# Mutating a minibinder against a TlpA disulfide reductase

The target is a bacterial TlpA family protein disulfide reductase, a relative of thioredoxin. Its binding site spans helices and loops, mixing hydrophobic patches with polar and charged side chains.

Target sequence: MNRQKWVSLLGAVLIAAVSSSFAGSGSATGSGAESKEKQAPSLPDYSYKGLDGEMHSLTEWNGKVVLLNFWASWCAPCLNEIKEFVRYQEQYGKQGLQIIGLGLDEARKLKNVARTLGINYPVLVAEPNSNRKLLAKWGNSSGLIPYTVFFDKSGKLSGAHKGVIDDQTFEQKILPLLEDPE

The 69-residue starting minibinder: DFDDFLDEFTIKFYLEFSEKYGEEIGLNKILYLVPENGEPFPFSFPEKVKEKAMKEFEEKLKEKLKEKQ

The two are predicted to dock like this:
Amino acid sequence: MNRQKWVSLLGAVLIAAVSSSFAGSGSATGSGAESKEKQAPSLPDYSYKGLDGEMHSLTEWNGKVVLLNFWASWCAPCLNEIKEFVRYQEQYGKQGLQIIGLGLDEARKLKNVARTLGINYPVLVAEPNSNRKLLAKWGNSSGLIPYTVFFDKSGKLSGAHKGVIDDQTFEQKILPLLEDPE
Amino acid sequence: DFDDFLDEFTIKFYLEFSEKYGEEIGLNKILYLVPENGEPFPFSFPEKVKEKAMKEFEEKLKEKLKEKQ
């Protein structure tokens, strides 16, 4: 094994944290207060390649409460959040919860995280060179992750959250969407 | 392959280290800026614990690699 190559890789992995990090819980606006009675009851028809190599439209998950989670393999709080997402998907999947990861990273690295953490929900891959524009398209002009947008069972955008979704946030923002009488 | 092994080992290390020290360092309150050109940021820890993390990572990796010999 090449120790110098290994040490250089470790140094790069562990250097860039504290001075560029923002400390704080982010709560994005956009809880879907605007009524749009004319919209079809459907998720937006955006497509991304999955880890299976196939293109998937978000409309494949119509009828579910969708959490679209923007993350990367190098993002430690994202990895901690995924542990909770695996638990939420297991517990609430039959009630209509569908978490979908949209990874801002190479498919190989996302596959490695999915295998290691036992991700039990779809993982889609963002195209390189567009991650900031993609985040802005989804209401995140600051470019900060983890970031999650959520849709109700009719496919209407109900809100977004910057930062880790902890149990309290999930109970306050997501659980009521699952209890809708649809 | 070795890159897949290193990724898995690194992911497991960060989760274990975060479980042990994450609340103390506020890890779940940290937001990361996504680079404009897709360049990945490495995993990050506060400066004060960075040296400790590097030492623990190196020790555990060395032990794991001896196990494969």
């Amino acid at each position: 094994m090449n120790r110098q190559k290994w040490v250089s890789l470790l140094g790069a992995v562990l250097i860039a944290a504290v001075s560029s990090s923002f400390a704080g819980s982010g709560s994005a606006t956009g809880s879907g207060a605007e009524s749009k009675e004319k919209q079809a009851p459907s998720l937006p028809d955006y497509s991304y390649k999955g880890l299976d190599g196939e293109m998937h439209s978000l409309t494949e998950w119509n009828g579910k409460v969708v959490l679209l989670n923007f993350w990367a393999s190098w993002c430690a709080p994202c990895l901690n959040e995924i542990k909770e997402f695996v638990r939420y998907q297991e517990q609430y999947g039959k009630q209509g919860l569908q978490i979908i990861g949209l990874g801002l990273d190479e498919a190989r690295k996302l596959k490695n995280v999915a295998r290691t953490l036992g991700i039990n929900y779809p993982v889609l891959v963002a195209e390189p060179n567009s991650n900031r524009k993609l985040l802005a398209k989804w209401g995140n002009s600051s470019g900060l992750i983890p970031y999650t947008v959520f849709f109700d069972k009719s496919g209407k955008l109900s809100g977004a959250h910057k930062g880790v979704i902890d149990d309290q946030t999930f109970e306050q923002k997501i659980l009521p969407l699952l209890e809708d009488p649809e | 392959d070795f890159d897949d092994f290193l990724d898995e080992f690194t992911i497991k290390f960060y989760l274990e280290f975060s479980e042990k020290y994450g609340e103390e360092i506020g890890l779940n309150k940290i937001l990361y800026l996504v680079p404009e050109n897709g360049e990945p940021f490495p995993f990050s820890f506060p400066e004060k614990v960075k040296e400790k993390a590097m030492k623990e990572f190196e020790e555990k990796l060395k032990e794991k690699l001896k196990e494969k010999q």

All structures and outcomes here are computed, with no experiment behind them. Each candidate mutates the working design, the best binder so far. Mutated residues belong to the binder, and the partners they touch belong to the target.

## L27N and F43N

Q: In the binder's loop, Leu27 rests on Ala76, and Phe43 on Trp74 and Leu79. Is predicted binding tighter or looser after L27N and F43N?

A: Looser. No reliable pose emerges. Two polar asparagines probably make poor substitutes on this hydrophobic surface.

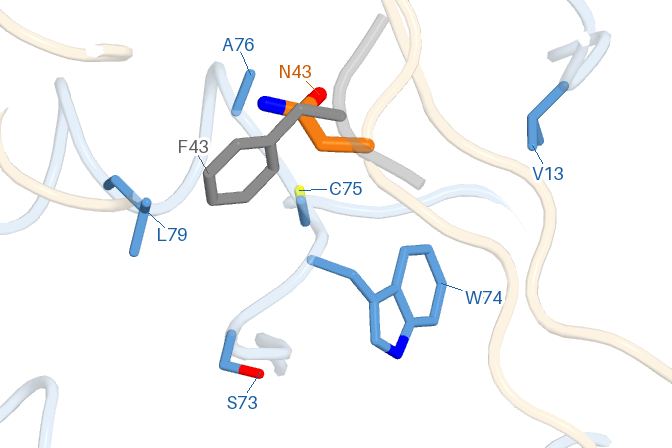
F43N near target Trp74 and Leu79, with the old side chain gray, the new one orange and target residues blue. The close-ups each come from a single predicted structure, whose polar contacts are dashed; the text follows the consensus of the predictions, so the two can differ.

## L33E and F41Y

Q: In the loop, Leu33 touches Arg132, Gly143 and Leu144, while Phe41 touches Trp74. Which is predicted to bind more strongly, L33E with F41Y or the working design?

A: The candidate, which becomes the working design. Glu33 forms a salt bridge with Arg132, while Tyr41 only grazes Ile15. The charge pair is a plausible cause, though neither mutation is tested alone.

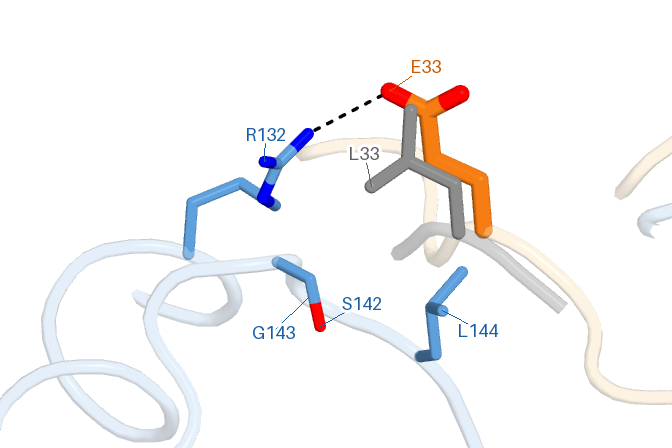
L33E beside target Arg132, Gly143 and Leu144.

## L15A and L65F

Q: First-helix Leu15 lies against Leu79, Lys83 and Leu117; second-helix Leu65 has no steady partner. Is L15A with L65F predicted to be beneficial, detrimental or neutral?

A: About neutral, so the working design stays. Ala15 just brushes Lys83, and Phe65 finds no lasting contact. Small gains elsewhere, such as binder Ile11 reaching Leu117, may offset the lost packing.

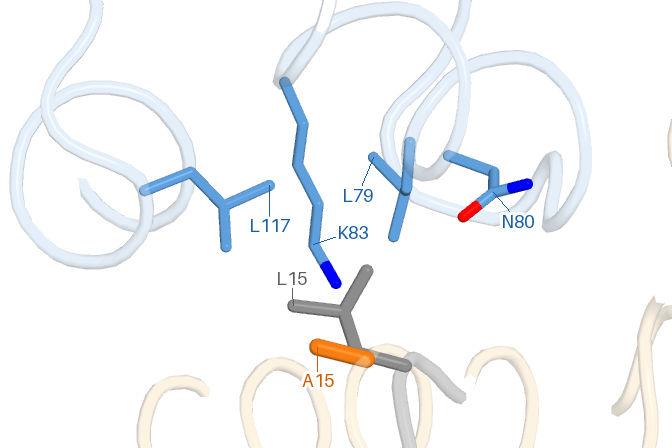
L15A beside target Leu79, Lys83 and Leu117.

## I30M and V34F

Q: In the loop, Ile30 skims Pro77, Ile145 and Pro146, while Val34 nestles among Leu104, Asn131, Leu135 and Ile145. What do I30M and V34F do to binding?

A: Predicted binding becomes much weaker. Met30 skims the same residues. Phe34 adds contacts with Trp74 and Arg132, but binder Pro35 loses Trp74, suggesting that the ring crowds a space suited to valine.

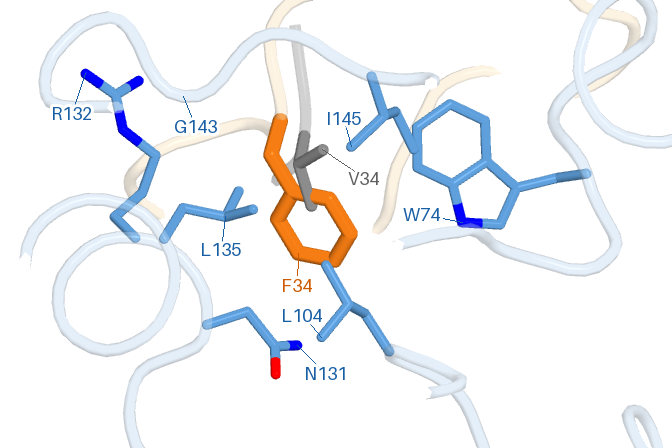
V34F among target Trp74, Leu104 and Leu135, with the old binder overlaid on the new pose.

## L31F and E39Q

Q: In the loop, Leu31 contacts Leu144 and Lys162; Glu39 touches Trp74 near the like-charged Asp105. What is the expected effect of L31F and E39Q?

A: They are expected to diminish binding. Phe31 adds Gly163, and Gln39 keeps Trp74 without the charge repulsion. These contacts do not explain the decline.

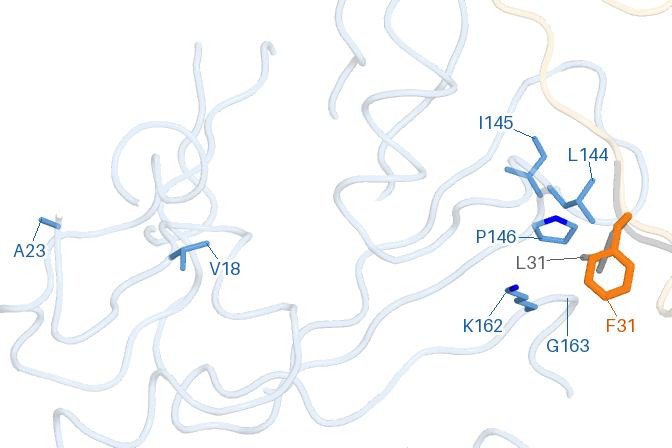
L31F near target Leu144, Lys162 and Gly163.

## D1Q and I11L

Q: Terminal Asp1 has no steady partner, while first-helix Ile11 meets Asn112, Val113 and Thr116. Tighter or looser after D1Q and I11L?

A: Looser, in the prediction. Leu11 keeps those partners, but binder Asp4 and Asp7 lose hydrogen bonds to Asn112, although Asp7 gains a backbone one. Asp7 also loses its salt bridge to Lys109. Leucine's different shape may nudge the helix.

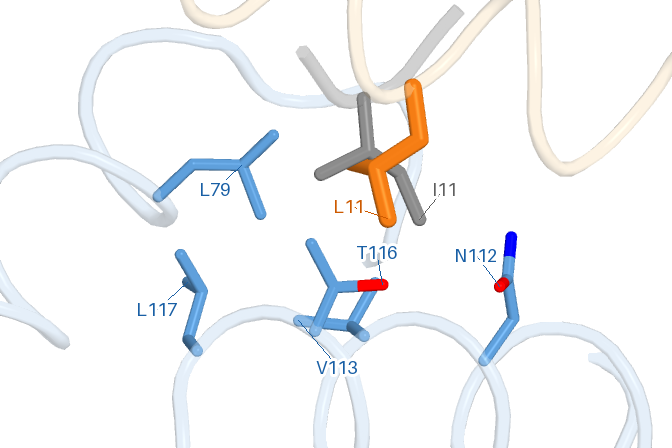
I11L against target Asn112, Val113 and Thr116.

## L27W and E58N

Q: Loop residue Leu27 covers Ala76 and Pro77; second-helix Glu58 makes no consistent contact. Which should bind more strongly, L27W with E58N or the working design?

A: The working design is predicted to be stronger. The pose shifts, Trp27 only grazes Pro77 and Asn80, and Asn58 remains unengaged. Tryptophan may be too bulky to sit where leucine does.

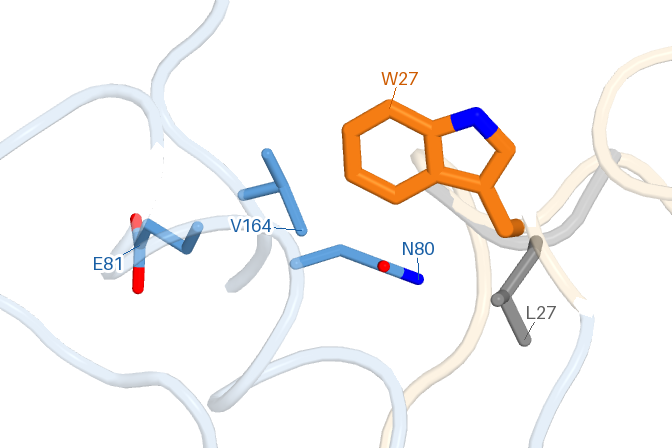
L27W near target Asn80, Glu81 and Val164, with the old binder overlaid on the new pose.

## E8M and L15A

Q: On the first helix, Glu8 brushes Arg115 and Thr116, and Leu15 meets Leu79, Lys83 and Leu117. Is E8M with L15A beneficial, detrimental or neutral?

A: Detrimental to modelled binding. Met8 leans on Asn112, Ala15 makes a backbone hydrogen bond to Lys83, and binder Lys12 loses Thr116. Since L15A is tolerated alongside L65F, suspicion falls on E8M, which removes a negative charge near target Arg115.

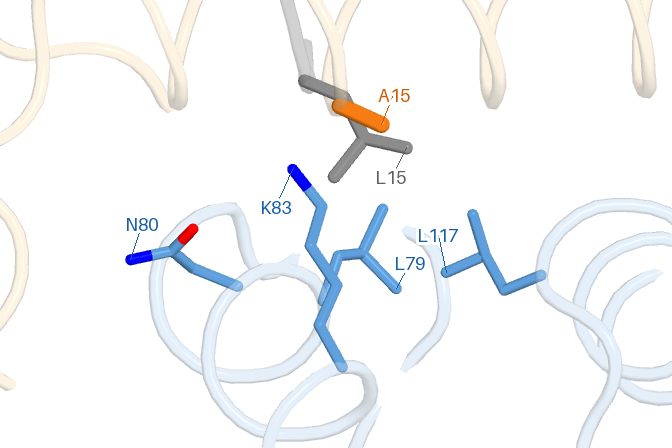
L15A with target Leu79, Asn80, Lys83 and Leu117.

## D7E and K29P

Q: First-helix Asp7 forms a salt bridge with Lys109 and a hydrogen bond with Asn112; loop residue Lys29 has no steady partner. What follows from D7E and K29P?

A: Predicted binding becomes far weaker, with no trustworthy pose. The longer acid might misalign its contacts, or proline might distort the loop.

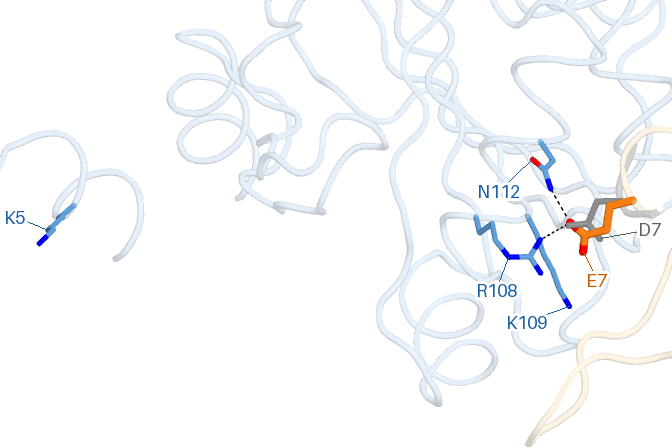
D7E near target Arg108, Lys109 and Asn112.

## I11E and V34M

Q: Ile11 sits against Asn112, Val113 and Thr116, and Val34 against Leu104, Asn131, Leu135 and Ile145. What should we expect from I11E and V34M?

A: Binding is expected to diminish greatly. The binder cannot be placed with confidence. Burying a charge at position 11 could be costly, as could a longer side chain at 34.

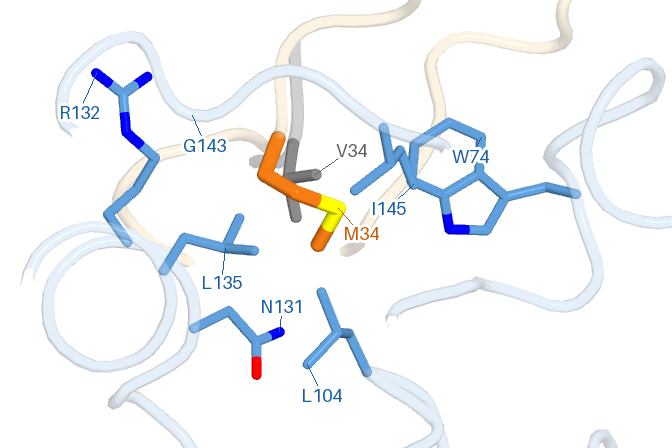
V34M among target Leu104, Leu135 and Ile145.

## G38T and P42L

Q: In the loop, Gly38 lightly touches Trp74, and Pro42 skims Leu9. Tighter or looser after G38T and P42L?

A: Looser, as computed. Neither new residue holds a steady contact. With so little packing lost, the cause may lie in the backbone shapes that glycine and proline favor.

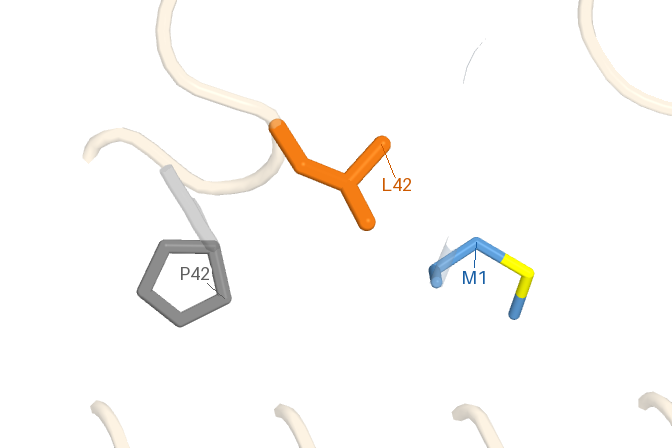
P42L with target Met1, the old binder overlaid on the new pose.

## I11V and L31E

Q: Ile11 contacts Asn112, Val113 and Thr116; Leu31 contacts Leu144 and Lys162. How does I11V with L31E rank against the working design?

A: The candidate is predicted to bind more strongly and is carried forward. Val11 trades Asn112 for Leu117, Glu31 adds Gly163, and binder Tyr41 gains a hydrogen bond to Asp105.

Valine keeps isoleucine's branching near the backbone, which leucine and glutamate lack. Glu31 has the same partners as the earlier Phe31, but its charge may better suit Lys162, although no salt bridge appears. Either mutation could be responsible.

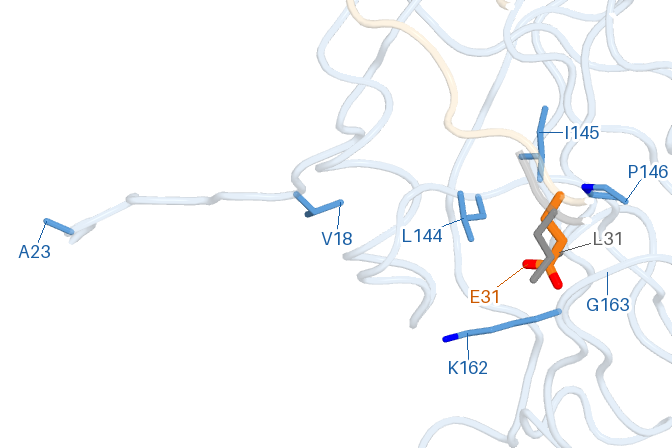
L31E near target Leu144, Lys162 and Gly163.

## N28Q and F57Y

Q: Loop residue Asn28 hydrogen-bonds to Asn80 and touches Val164; second-helix Phe57 rests on Trp6. Is N28Q with F57Y beneficial, detrimental or neutral?

A: Strongly detrimental, by prediction. The pose moves, Gln28 keeps Val164 but loses the hydrogen bond, and Tyr57 leaves Trp6, merely brushing Leu10. Glutamine may overreach, and the added hydroxyl may disturb aromatic packing.

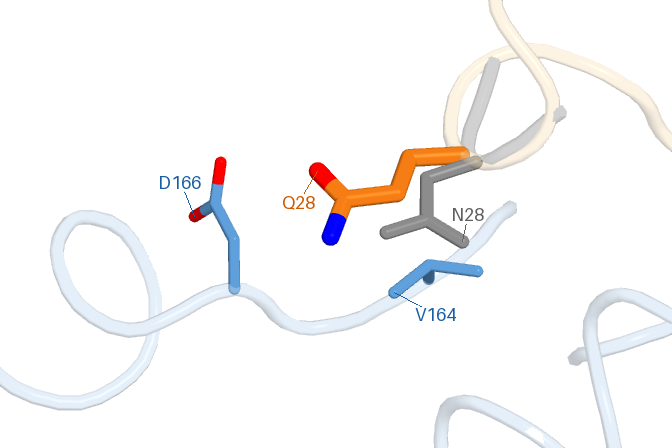
N28Q near target Val164 and Asp166, with the old binder overlaid on the new pose.

## N37D and S44P

Q: In the loop, Asn37 grazes Leu10 and Gly11, while Ser44 hydrogen-bonds to the backbone of Trp74. What do N37D and S44P do to binding?

A: Predicted binding becomes stronger, and this is the new working design. In a shifted pose, Asp37 meets Pro128 and Asn129, hydrogen-bonding to the latter's backbone. Pro44 gives up serine's bond and lightly touches Trp6, Trp74, Ala76 and Pro77. The new foothold, a stiffer loop or both may explain the gain.

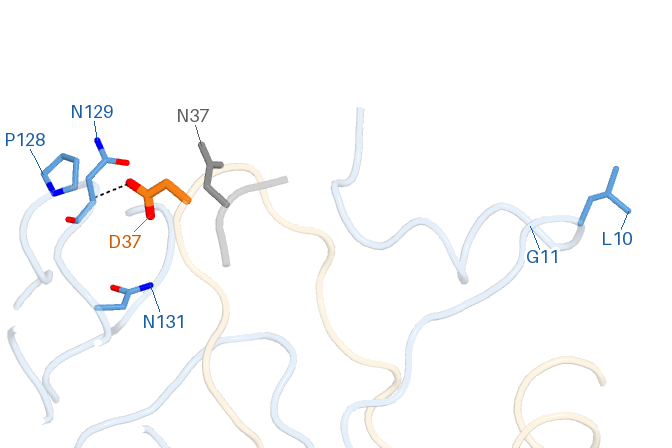
N37D near target Pro128, Asn129 and Asn131.

## L15F and Y41I

Q: Leu15 touches Leu79, Lys83 and Leu117; Tyr41 lies against Trp74 and Lys109 and hydrogen-bonds to Asp105. What is the expected effect of L15F and Y41I?

A: They are expected to diminish binding sharply. The pose shifts, with Phe15 retaining only Lys83 and Ile41 only Trp74. Binder Asp4 and Asp7 also lose side-chain hydrogen bonds to Asn112. Phenylalanine may displace the helix, while isoleucine has no hydroxyl to offer Asp105.

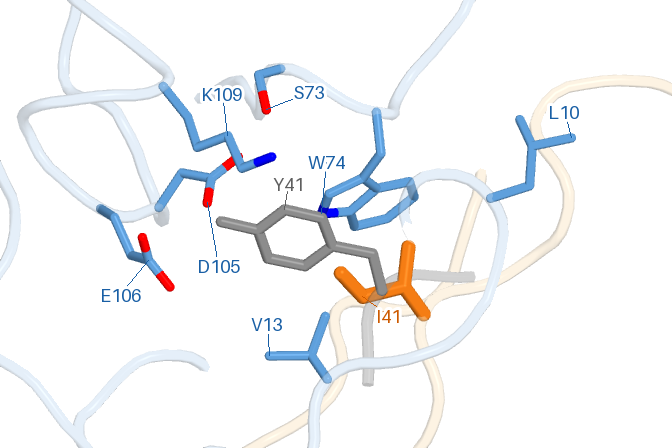
Y41I near target Trp74, Asp105 and Lys109.

## What this target wants

The best design comes from the N37D and S44P candidate and also carries I11V, L31E, L33E and F41Y. It is predicted to bind far better than the start, with a confidently modelled interface.

Final sequence: DFDDFLDEFTVKFYLEFSEKYGEEIGLNKIEYEVPEDGEPYPFPFPEKVKEKAMKEFEEKLKEKLKEKQ

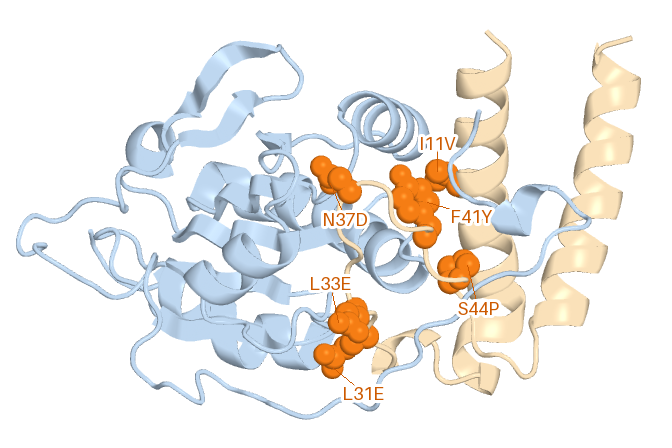
The final complex, with the target pale blue, the binder pale orange and side chains that differ from the start as orange spheres.

Because mutations come in pairs, preferences at single positions are inferences. On the binder's first helix, the predictions favor aspartates at 3, 4 and 7, facing target Arg108, Lys109 and Asn112, and a compact, branched hydrophobic residue at 11. Binder Leu15 extends that packing, though alanine can be tolerated there.

In the binder's loop, they favor leucine at 27, asparagine at 28 for target Asn80, and valine at 34 against target Leu104 and Leu135. Binder Tyr32 and Val34 make backbone hydrogen bonds with target Ile145 and Gly143. Acids suit position 31 near target Lys162, 33 at Arg132 and 37 at the Asn129 backbone, while tyrosine at 41 serves both target Trp74 and Asp105. Binder Gly38, Pro42 and Pro44 may shape the loop, and second-helix Phe57 covers target Trp6.

The predictions discourage extra bulk at binder positions 15, 27 and 34, longer side chains at 7 and 28, and polar replacements at 11, 27 and 43.